# Minibinder variants against bacterial Cys-tRNA(Pro)/Cys-tRNA(Cys) deacylase

Target, Cys-tRNA(Pro)/Cys-tRNA(Cys) deacylase: MSKSANKSTGTPATVALARTGLPHTLHPYVHDPRSRYFGEEAAAALHVDPARVFKTLVVELTSGPEPLVTAVIPADNHLDLKQIAALSKAKRAALADPAVAQRVTGFVRGGISPLGQKRQTPVIIDQSAAAAPTIFVSGGRRGLSVEMAPDDLVRATHGRLGTISRPGLHWS

Starting design: MSEEDKKELRKEMNKLYRIYRKIDKTLIKLADETKDEEEKKLLEKMILILFREFYGIKAKYDEIMGIKIDSY

Folding the sequences together gives this model.
Amino acid sequence: MSKSANKSTGTPATVALARTGLPHTLHPYVHDPRSRYFGEEAAAALHVDPARVFKTLVVELTSGPEPLVTAVIPADNHLDLKQIAALSKAKRAALADPAVAQRVTGFVRGGISPLGQKRQTPVIIDQSAAAAPTIFVSGGRRGLSVEMAPDDLVRATHGRLGTISRPGLHWS
Amino acid sequence: MSEEDKKELRKEMNKLYRIYRKIDKTLIKLADETKDEEEKKLLEKMILILFREFYGIKAKYDEIMGIKIDSY
């Protein structure tokens, strides 16, 4: 009996998104279980600019109204901890380790989505999302991406835009 | 590894990244433009090969430099 025959686009993320009625497109792709660069892999597999593919990170906050915030940033950028702390009215921010992120969101590593999380947290989407007509985020499992307009993602997550990331490799 | 050595390695890695991104963008554009299905499949395969090779090197670079990957 093949486990791949039971794979579907049905995840907590796609179920939550379907209930909104917002326009979107589901993009399944073949993934490498050994990959550590999940958003960049999605971009390569879907043949899209990595700047349009956004990864989802769980951020732990020290001193503020919320203990956690969900950051949605371009796959090839780094989270700017000072900026997300400031926007969240917190003294400090730290990237949650994968075990915490999985427990809080109910998703597995490589498939963490800002949509349909088990435990609701505030969502901040990097301002760069507004520059594209559509962006890509995890569909709630490895090998599944959701394409949708950034304004619709803001609506679906009850989130907001903010400057929370900075370029990685080529800026040193 | 000295701080000077780290600076030089980072510089070389940035150069390689810029090359990777230029080739990646070109391959995507060509794959979008072609009407030849065999050519399109080859270009899409090249995008994946390029991704695997570059990020194979980046994984080693991140390990050497002590960089935590903020991806999950």
């Amino acid at each position: 009996m093949s486990k791949s025959a039971n794979k579907s686009t049905g995840t907590p993320a796609t179920v939550a998104l379907a209930r909104t009625g917002l326009p979107h497109t589901l993009h399944p792709y073949v993934h490498d279980p050994r990959s550590r660069y999940f958003g960049e892999e999605a971009a390569a597999a879907l043949h899209v600019d990595p700047a349009r593919v956004f990864k989802t990170l769980v951020v732990e906050l020290t001193s503020g109204p919320e203990p956690l915030v969900t950051a949605v940033i371009p796959a090839d950028n780094h989270l700017d901890l000072k900026q997300i702390a400031a926007l969240s009215k917190a003294k400090r921010a730290a990237l949650a380790d994968p075990a915490v992120a999985q427990r809080v969101t109910g998703f597995v590593r490589g498939g963490i989505s800002p949509l349909g999380q088990k435990r609701q947290t505030p969502v901040i989407i990097d301002q760069s999302a507004a520059a594209a007509p559509t962006i890509f985020v995890s569909g709630g499992r490895r090998g599944l991406s959701v394409e949708m307009a950034p304004d619709d993602l803001v609506r679906a997550t009850h989130g907001r835009l903010g400057t929370i990331s900075r370029p990685g490799l080529h800026w040193s | 590894m000295s701080e000077e050595d780290k600076k030089e390695l980072r510089k070389e890695m940035n150069k390689l990244y810029r090359i990777y991104r230029k080739i990646d963008k070109t391959l995507i554009k060509l794959a979008d433009e072609t009407k030849d299905e065999e050519e399109k499949k080859l270009l899409e395969k090249m995008i994946l090969i390029l991704f695997r090779e570059f990020y194979g090197i980046k994984a080693k670079y991140d390990e050497i430099m002590g960089i935590k990957i903020d991806s999950y």

All structures and binding outcomes here were predicted computationally rather than measured.

## Helix 2 and the C-terminal tail

Y61S, in binder helix 2, was a predicted loss. Tyrosine had only grazed target L169, and serine grazed target W171. Binder M13, M65 and I67 gained contact with W171, but tail residues D70 and S71 lost hydrogen bonds to target K55, H78 and F38. The ring may have helped position the tail indirectly.

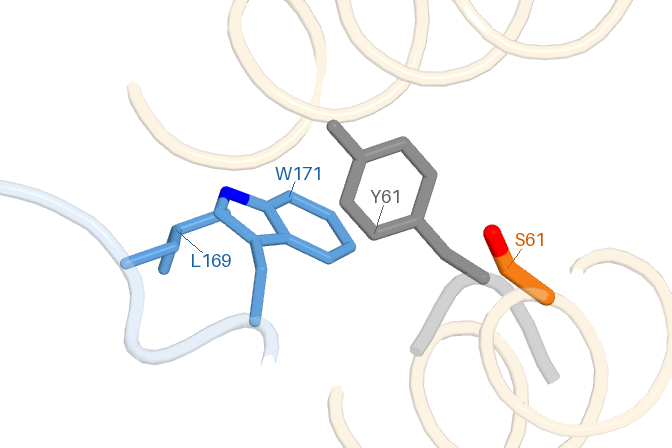
Y61S near target L169 and W171, with the old side chain gray, the new one orange and target residues blue. Throughout, dashed lines are the polar contacts of just the one model drawn; only those that persist from model to model count as bonds in the text.

With K58Y, also in helix 2, predicted affinity fell sharply. Lysine had lain against target Y37 and L169, and the variant could not be placed reliably. A rigid ring may not fit where the flexible chain did.

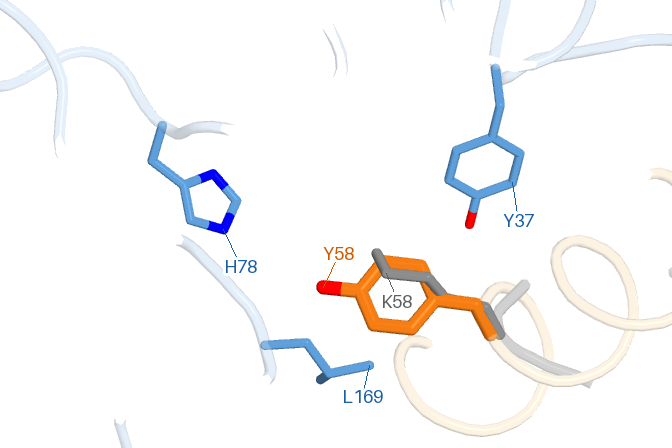
K58Y overlaid on the earlier pose, with target Y37, H78 and L169.

R18E and I28F in helix 1, together with Y72H at the C-terminus, were strongly disfavored by the calculation. Position 18 lost a marginal contact with target H170, while F28 still met target H47 and V48. H72 kept the tyrosine's hydrogen bonds but no longer reached target P98 or R109. Binder Y17 also lost its hydrogen bond to target D76. No single substitution could be blamed.

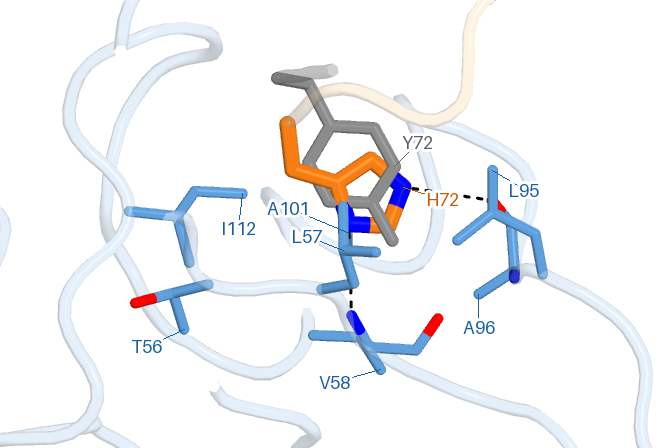
Y72H among target L57, V58, L95, A96, A101 and I112.

Y55I, in helix 2, left predicted affinity essentially unchanged and was not kept. Isoleucine still touched target Y37 but gave up target E40. Binder L48 lost target A45, and binder A59 lost its backbone hydrogen bond to Y37. An aromatic ring was apparently not essential here.

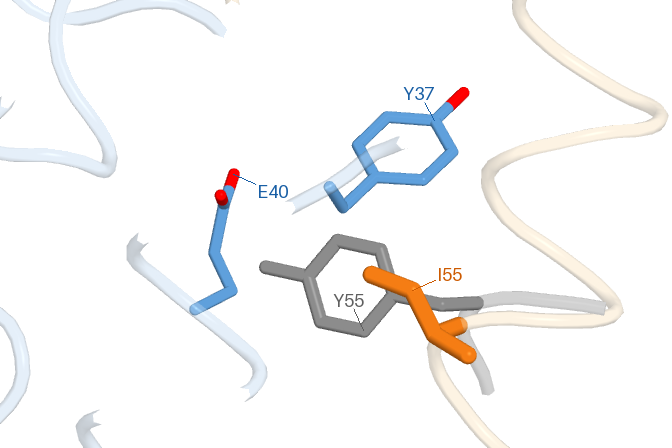
Y55I beside target Y37 and E40.

The combination of E44I, K58E and Y72I was expected to be a much weaker binder, and yielded no dependable complex. It changed the binder's contact with target H47, reversed the charge beside target Y37 and L169, and removed the terminal ring from a largely hydrophobic pocket. Any of these could have contributed.

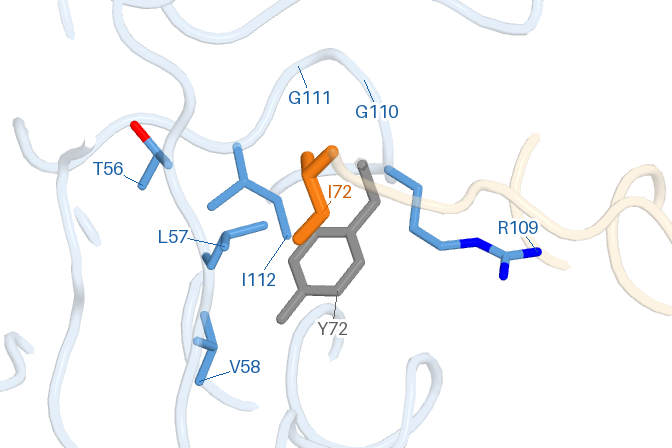
Y72I with target T56, L57, V58 and R109 through I112.

## The faces of both helices

D24M, in helix 1, lowered predicted affinity. Aspartate had brushed target P50, whereas methionine found no lasting partner. Binder K58 picked up target W171, but these small shifts did not explain the result.

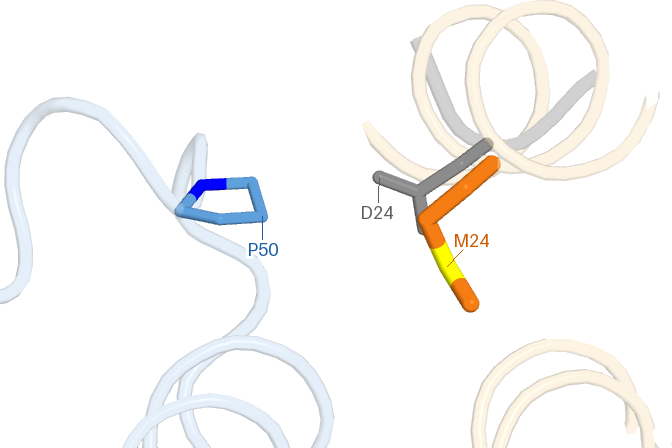
D24M near target P50.

Y17F, I28T and D62P together gave a large predicted loss, with no trustworthy binding pose. Phenylalanine lacked the hydroxyl that had bonded to target D76, and threonine offered less nonpolar surface to target H47 and V48. Proline removed a hydrogen-bonding partner for target Y37 and may have distorted helix 2. Their effects could not be separated.

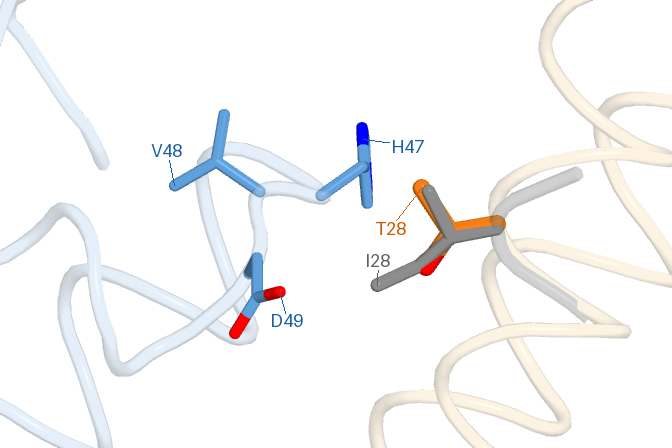
I28T overlaid on the earlier pose, with target H47, V48 and D49.

The calculation was indifferent to R18N, L48W and Y72H combined, so the starting sequence remained the working design. N18 hydrogen-bonded to the backbone of target S172, and W48 added target E41 to leucine's contacts with A44 and A45. H72 stayed in the pocket but lost target P98, R109 and the hydrogen bond to A96. Histidine was thus tolerable in this setting, although gains may have masked a cost.

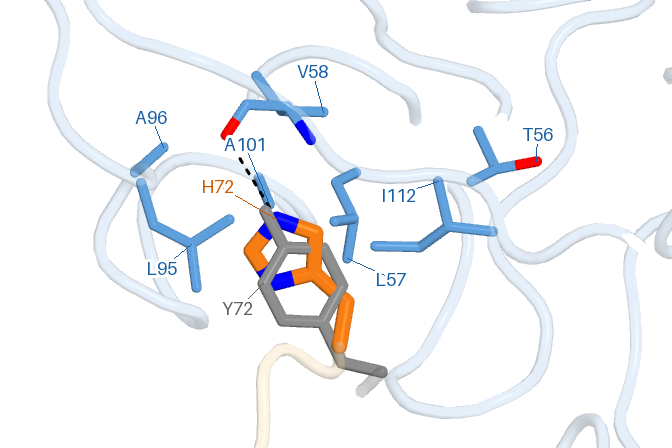
Y72H with target L57, V58, L95, A96, A101 and I112.

Y55V brought a steep fall in predicted affinity. Like isoleucine, valine kept target Y37 while contact with target E40 and the binder A59 hydrogen bond disappeared, so those losses alone could not explain it. This time binder I69 also left target R36, and binder D70 gained target L57. Valine may simply have been too small, though the contacts left the cause uncertain.

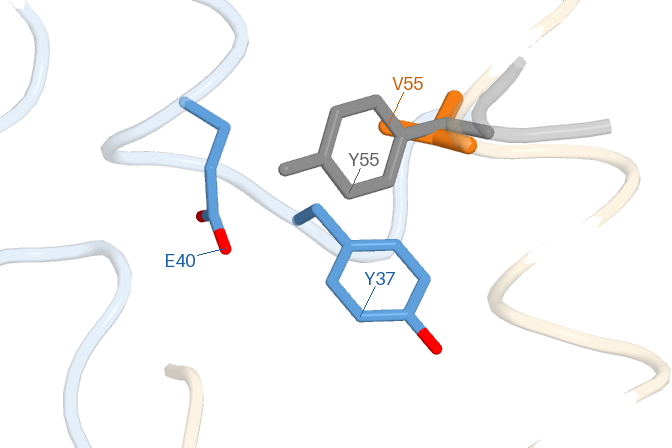
Y55V beside target Y37 and E40.

## The tail and the surface around target L169

D70Q, in the tail, was a predicted gain and became the working design. Aspartate had formed a salt bridge with target K55 and a hydrogen bond with target H78. Glutamine surrendered both, but kept the backbone hydrogen bond to K55, the bond to the L79 backbone and the packing against H78. It also settled against target L79 and L95, while binder I69 lost target R36. A longer, neutral side chain seemed to suit this leucine-lined site better than a short, charged one.

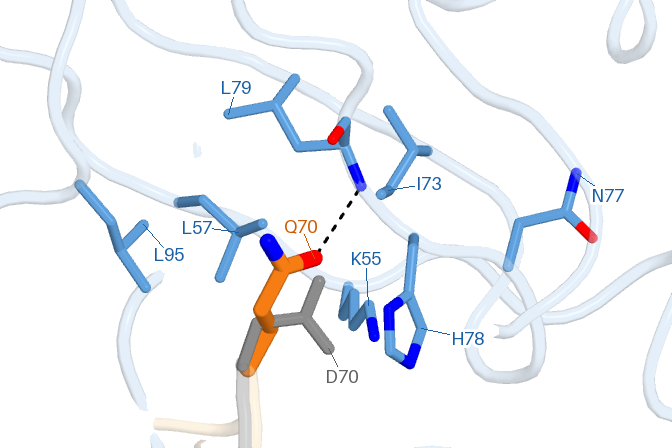
D70Q among target K55, L57, H78, L79 and L95.

Adding R10F, Y17H and E63D raised predicted affinity again, and all three were carried forward. In the D70Q design, neither R10 nor E63 had held a persistent target contact. Now F10, in helix 1, lay against target L169, H170 and W171, and D63, in helix 2, formed a salt bridge with target R36. H17 touched L169 in place of tyrosine's contact with W171 and hydrogen bond to target D76. Binder K6 and K7 also reached W171, and binder A59 gained a backbone hydrogen bond with R36. The added aromatic packing and charge pairing were plausible contributors, but neither was tested alone.

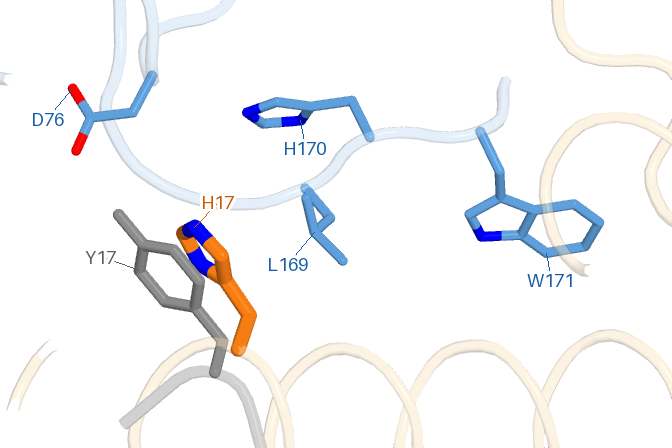
Y17H with target D76, L169, H170 and W171.

N14M, in helix 1, made no appreciable predicted difference and was set aside. Methionine kept asparagine's packing against target L169 but could not hydrogen-bond to its backbone, suggesting that the bond was replaceable.

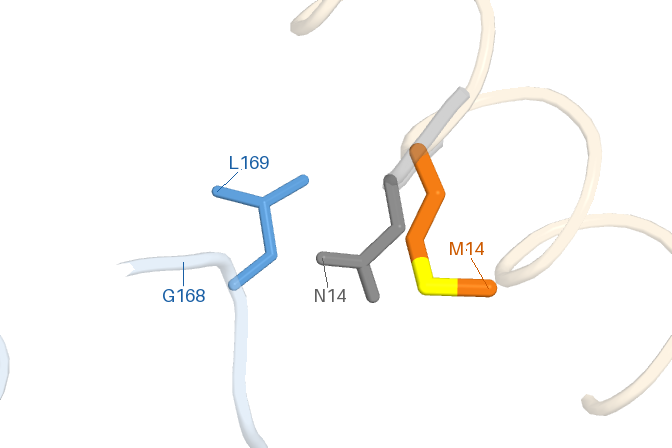
N14M beside target G168 and L169.

## Contacts around target H47, D49 and L169

L48I, M65Y and Q70E were heavily disfavored by the calculation, which found no convincing pose. The original side chains had contacted target A44, W171 and the H78/L79/L95 patch, respectively. Restoring negative charge at binder position 70 may have hurt, but so might the new branching at 48 or the ring at 65.

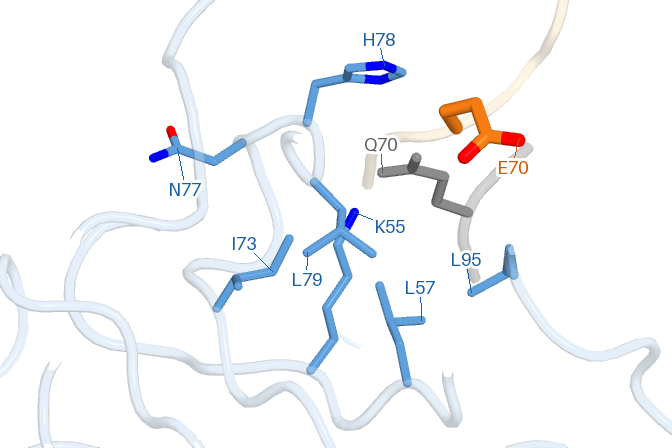
Q70E overlaid on the earlier pose, with target K55, H78, L79 and L95.

For H17V, R21M and Y55W together, predicted affinity dropped substantially, and the binder's placement was again uncertain. R21, in helix 1, had made salt bridges with target D49 and D76, which methionine could not supply. That was a plausible cause, but the variant also altered the side chains facing target L169 and Y37.

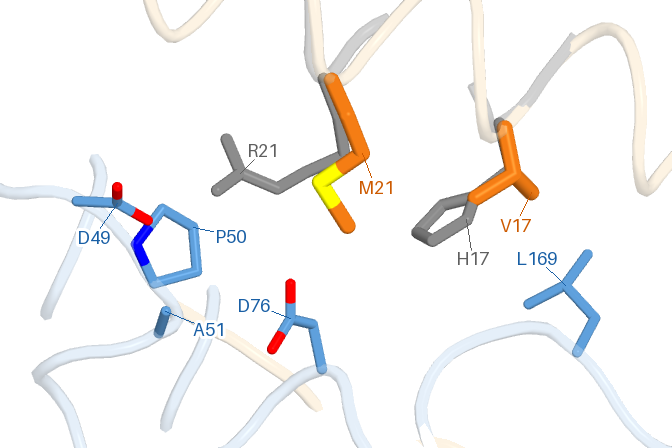
R21M and H17V overlaid on the earlier pose, with target D49, P50, D76 and L169.

N14V was predicted to bind about as well as the working design and was not adopted. Like methionine, valine touched target L169 without the hydrogen bond, and binder K58 lost its own L169 contact. Packing alone again appeared sufficient at position 14.

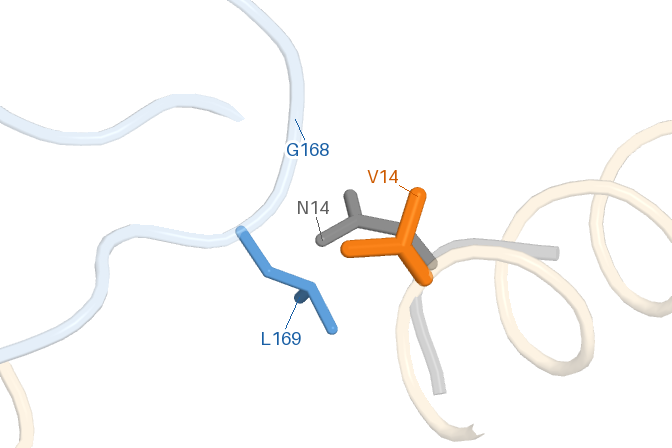
N14V beside target G168 and L169.

I28S was expected to be a weaker binder. Serine retained target H47 but lost target V48. Binder D32 gained packing and a hydrogen bond with H47, while binder K6 and K7 lost target W171 and binder L48 lost target A44. The new polar contact apparently did not make up for isoleucine's hydrophobic bulk.

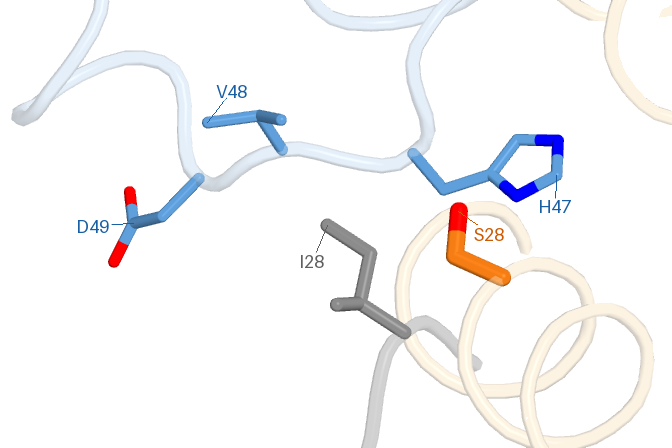
I28S near target H47, V48 and D49.

## The assembled interface

The best design carried R10F, Y17H, E63D and D70Q. It was expected to be a stronger binder than the starting design, and its interface was modelled with confidence.

Final design: MSEEDKKELFKEMNKLHRIYRKIDKTLIKLADETKDEEEKKLLEKMILILFREFYGIKAKYDDIMGIKIQSY

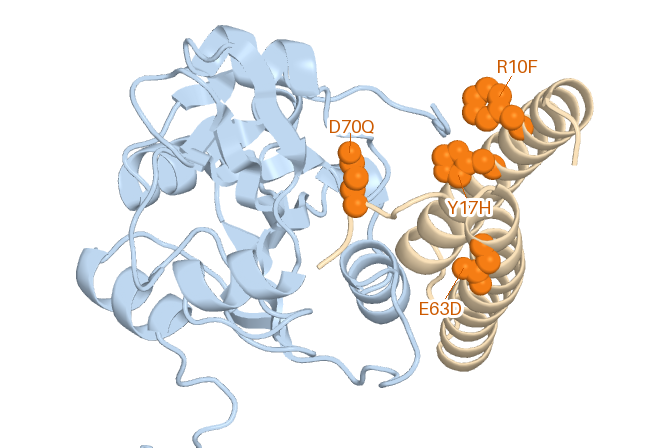
The whole final complex, with the target pale blue, the binder pale orange and side chains that differ from the start as orange spheres.

## What the target wants from a binder

In the tail, the predictions favored neutral glutamine over aspartate at binder position 70, against target H78, L79 and L95. Binder Y72 made extensive contacts in the pocket lined by target L57, L95, P98, A101 and I112. Histidine passed there in one combination, but no variant that replaced the tyrosine was a predicted gain.

On helix 1, the predictions favored a hydrophobic side chain at 28 against target H47 and V48. The favored designs all kept R21 opposite target D49 and D76, although it was never changed alone. Binder F10 and H17 by target L169, with D63 by target R36, were favored as a set. Position 14 accepted asparagine, methionine or valine.

On helix 2, binder I47, L48 and F51 covered the target helix around A44 throughout the favored designs. Beside target Y37, the predictions favored lysine over tyrosine at 58, and tyrosine or isoleucine over valine at 55. They also argued against serine at 28 or 61, methionine at 24 and, less conclusively, proline within helix 2.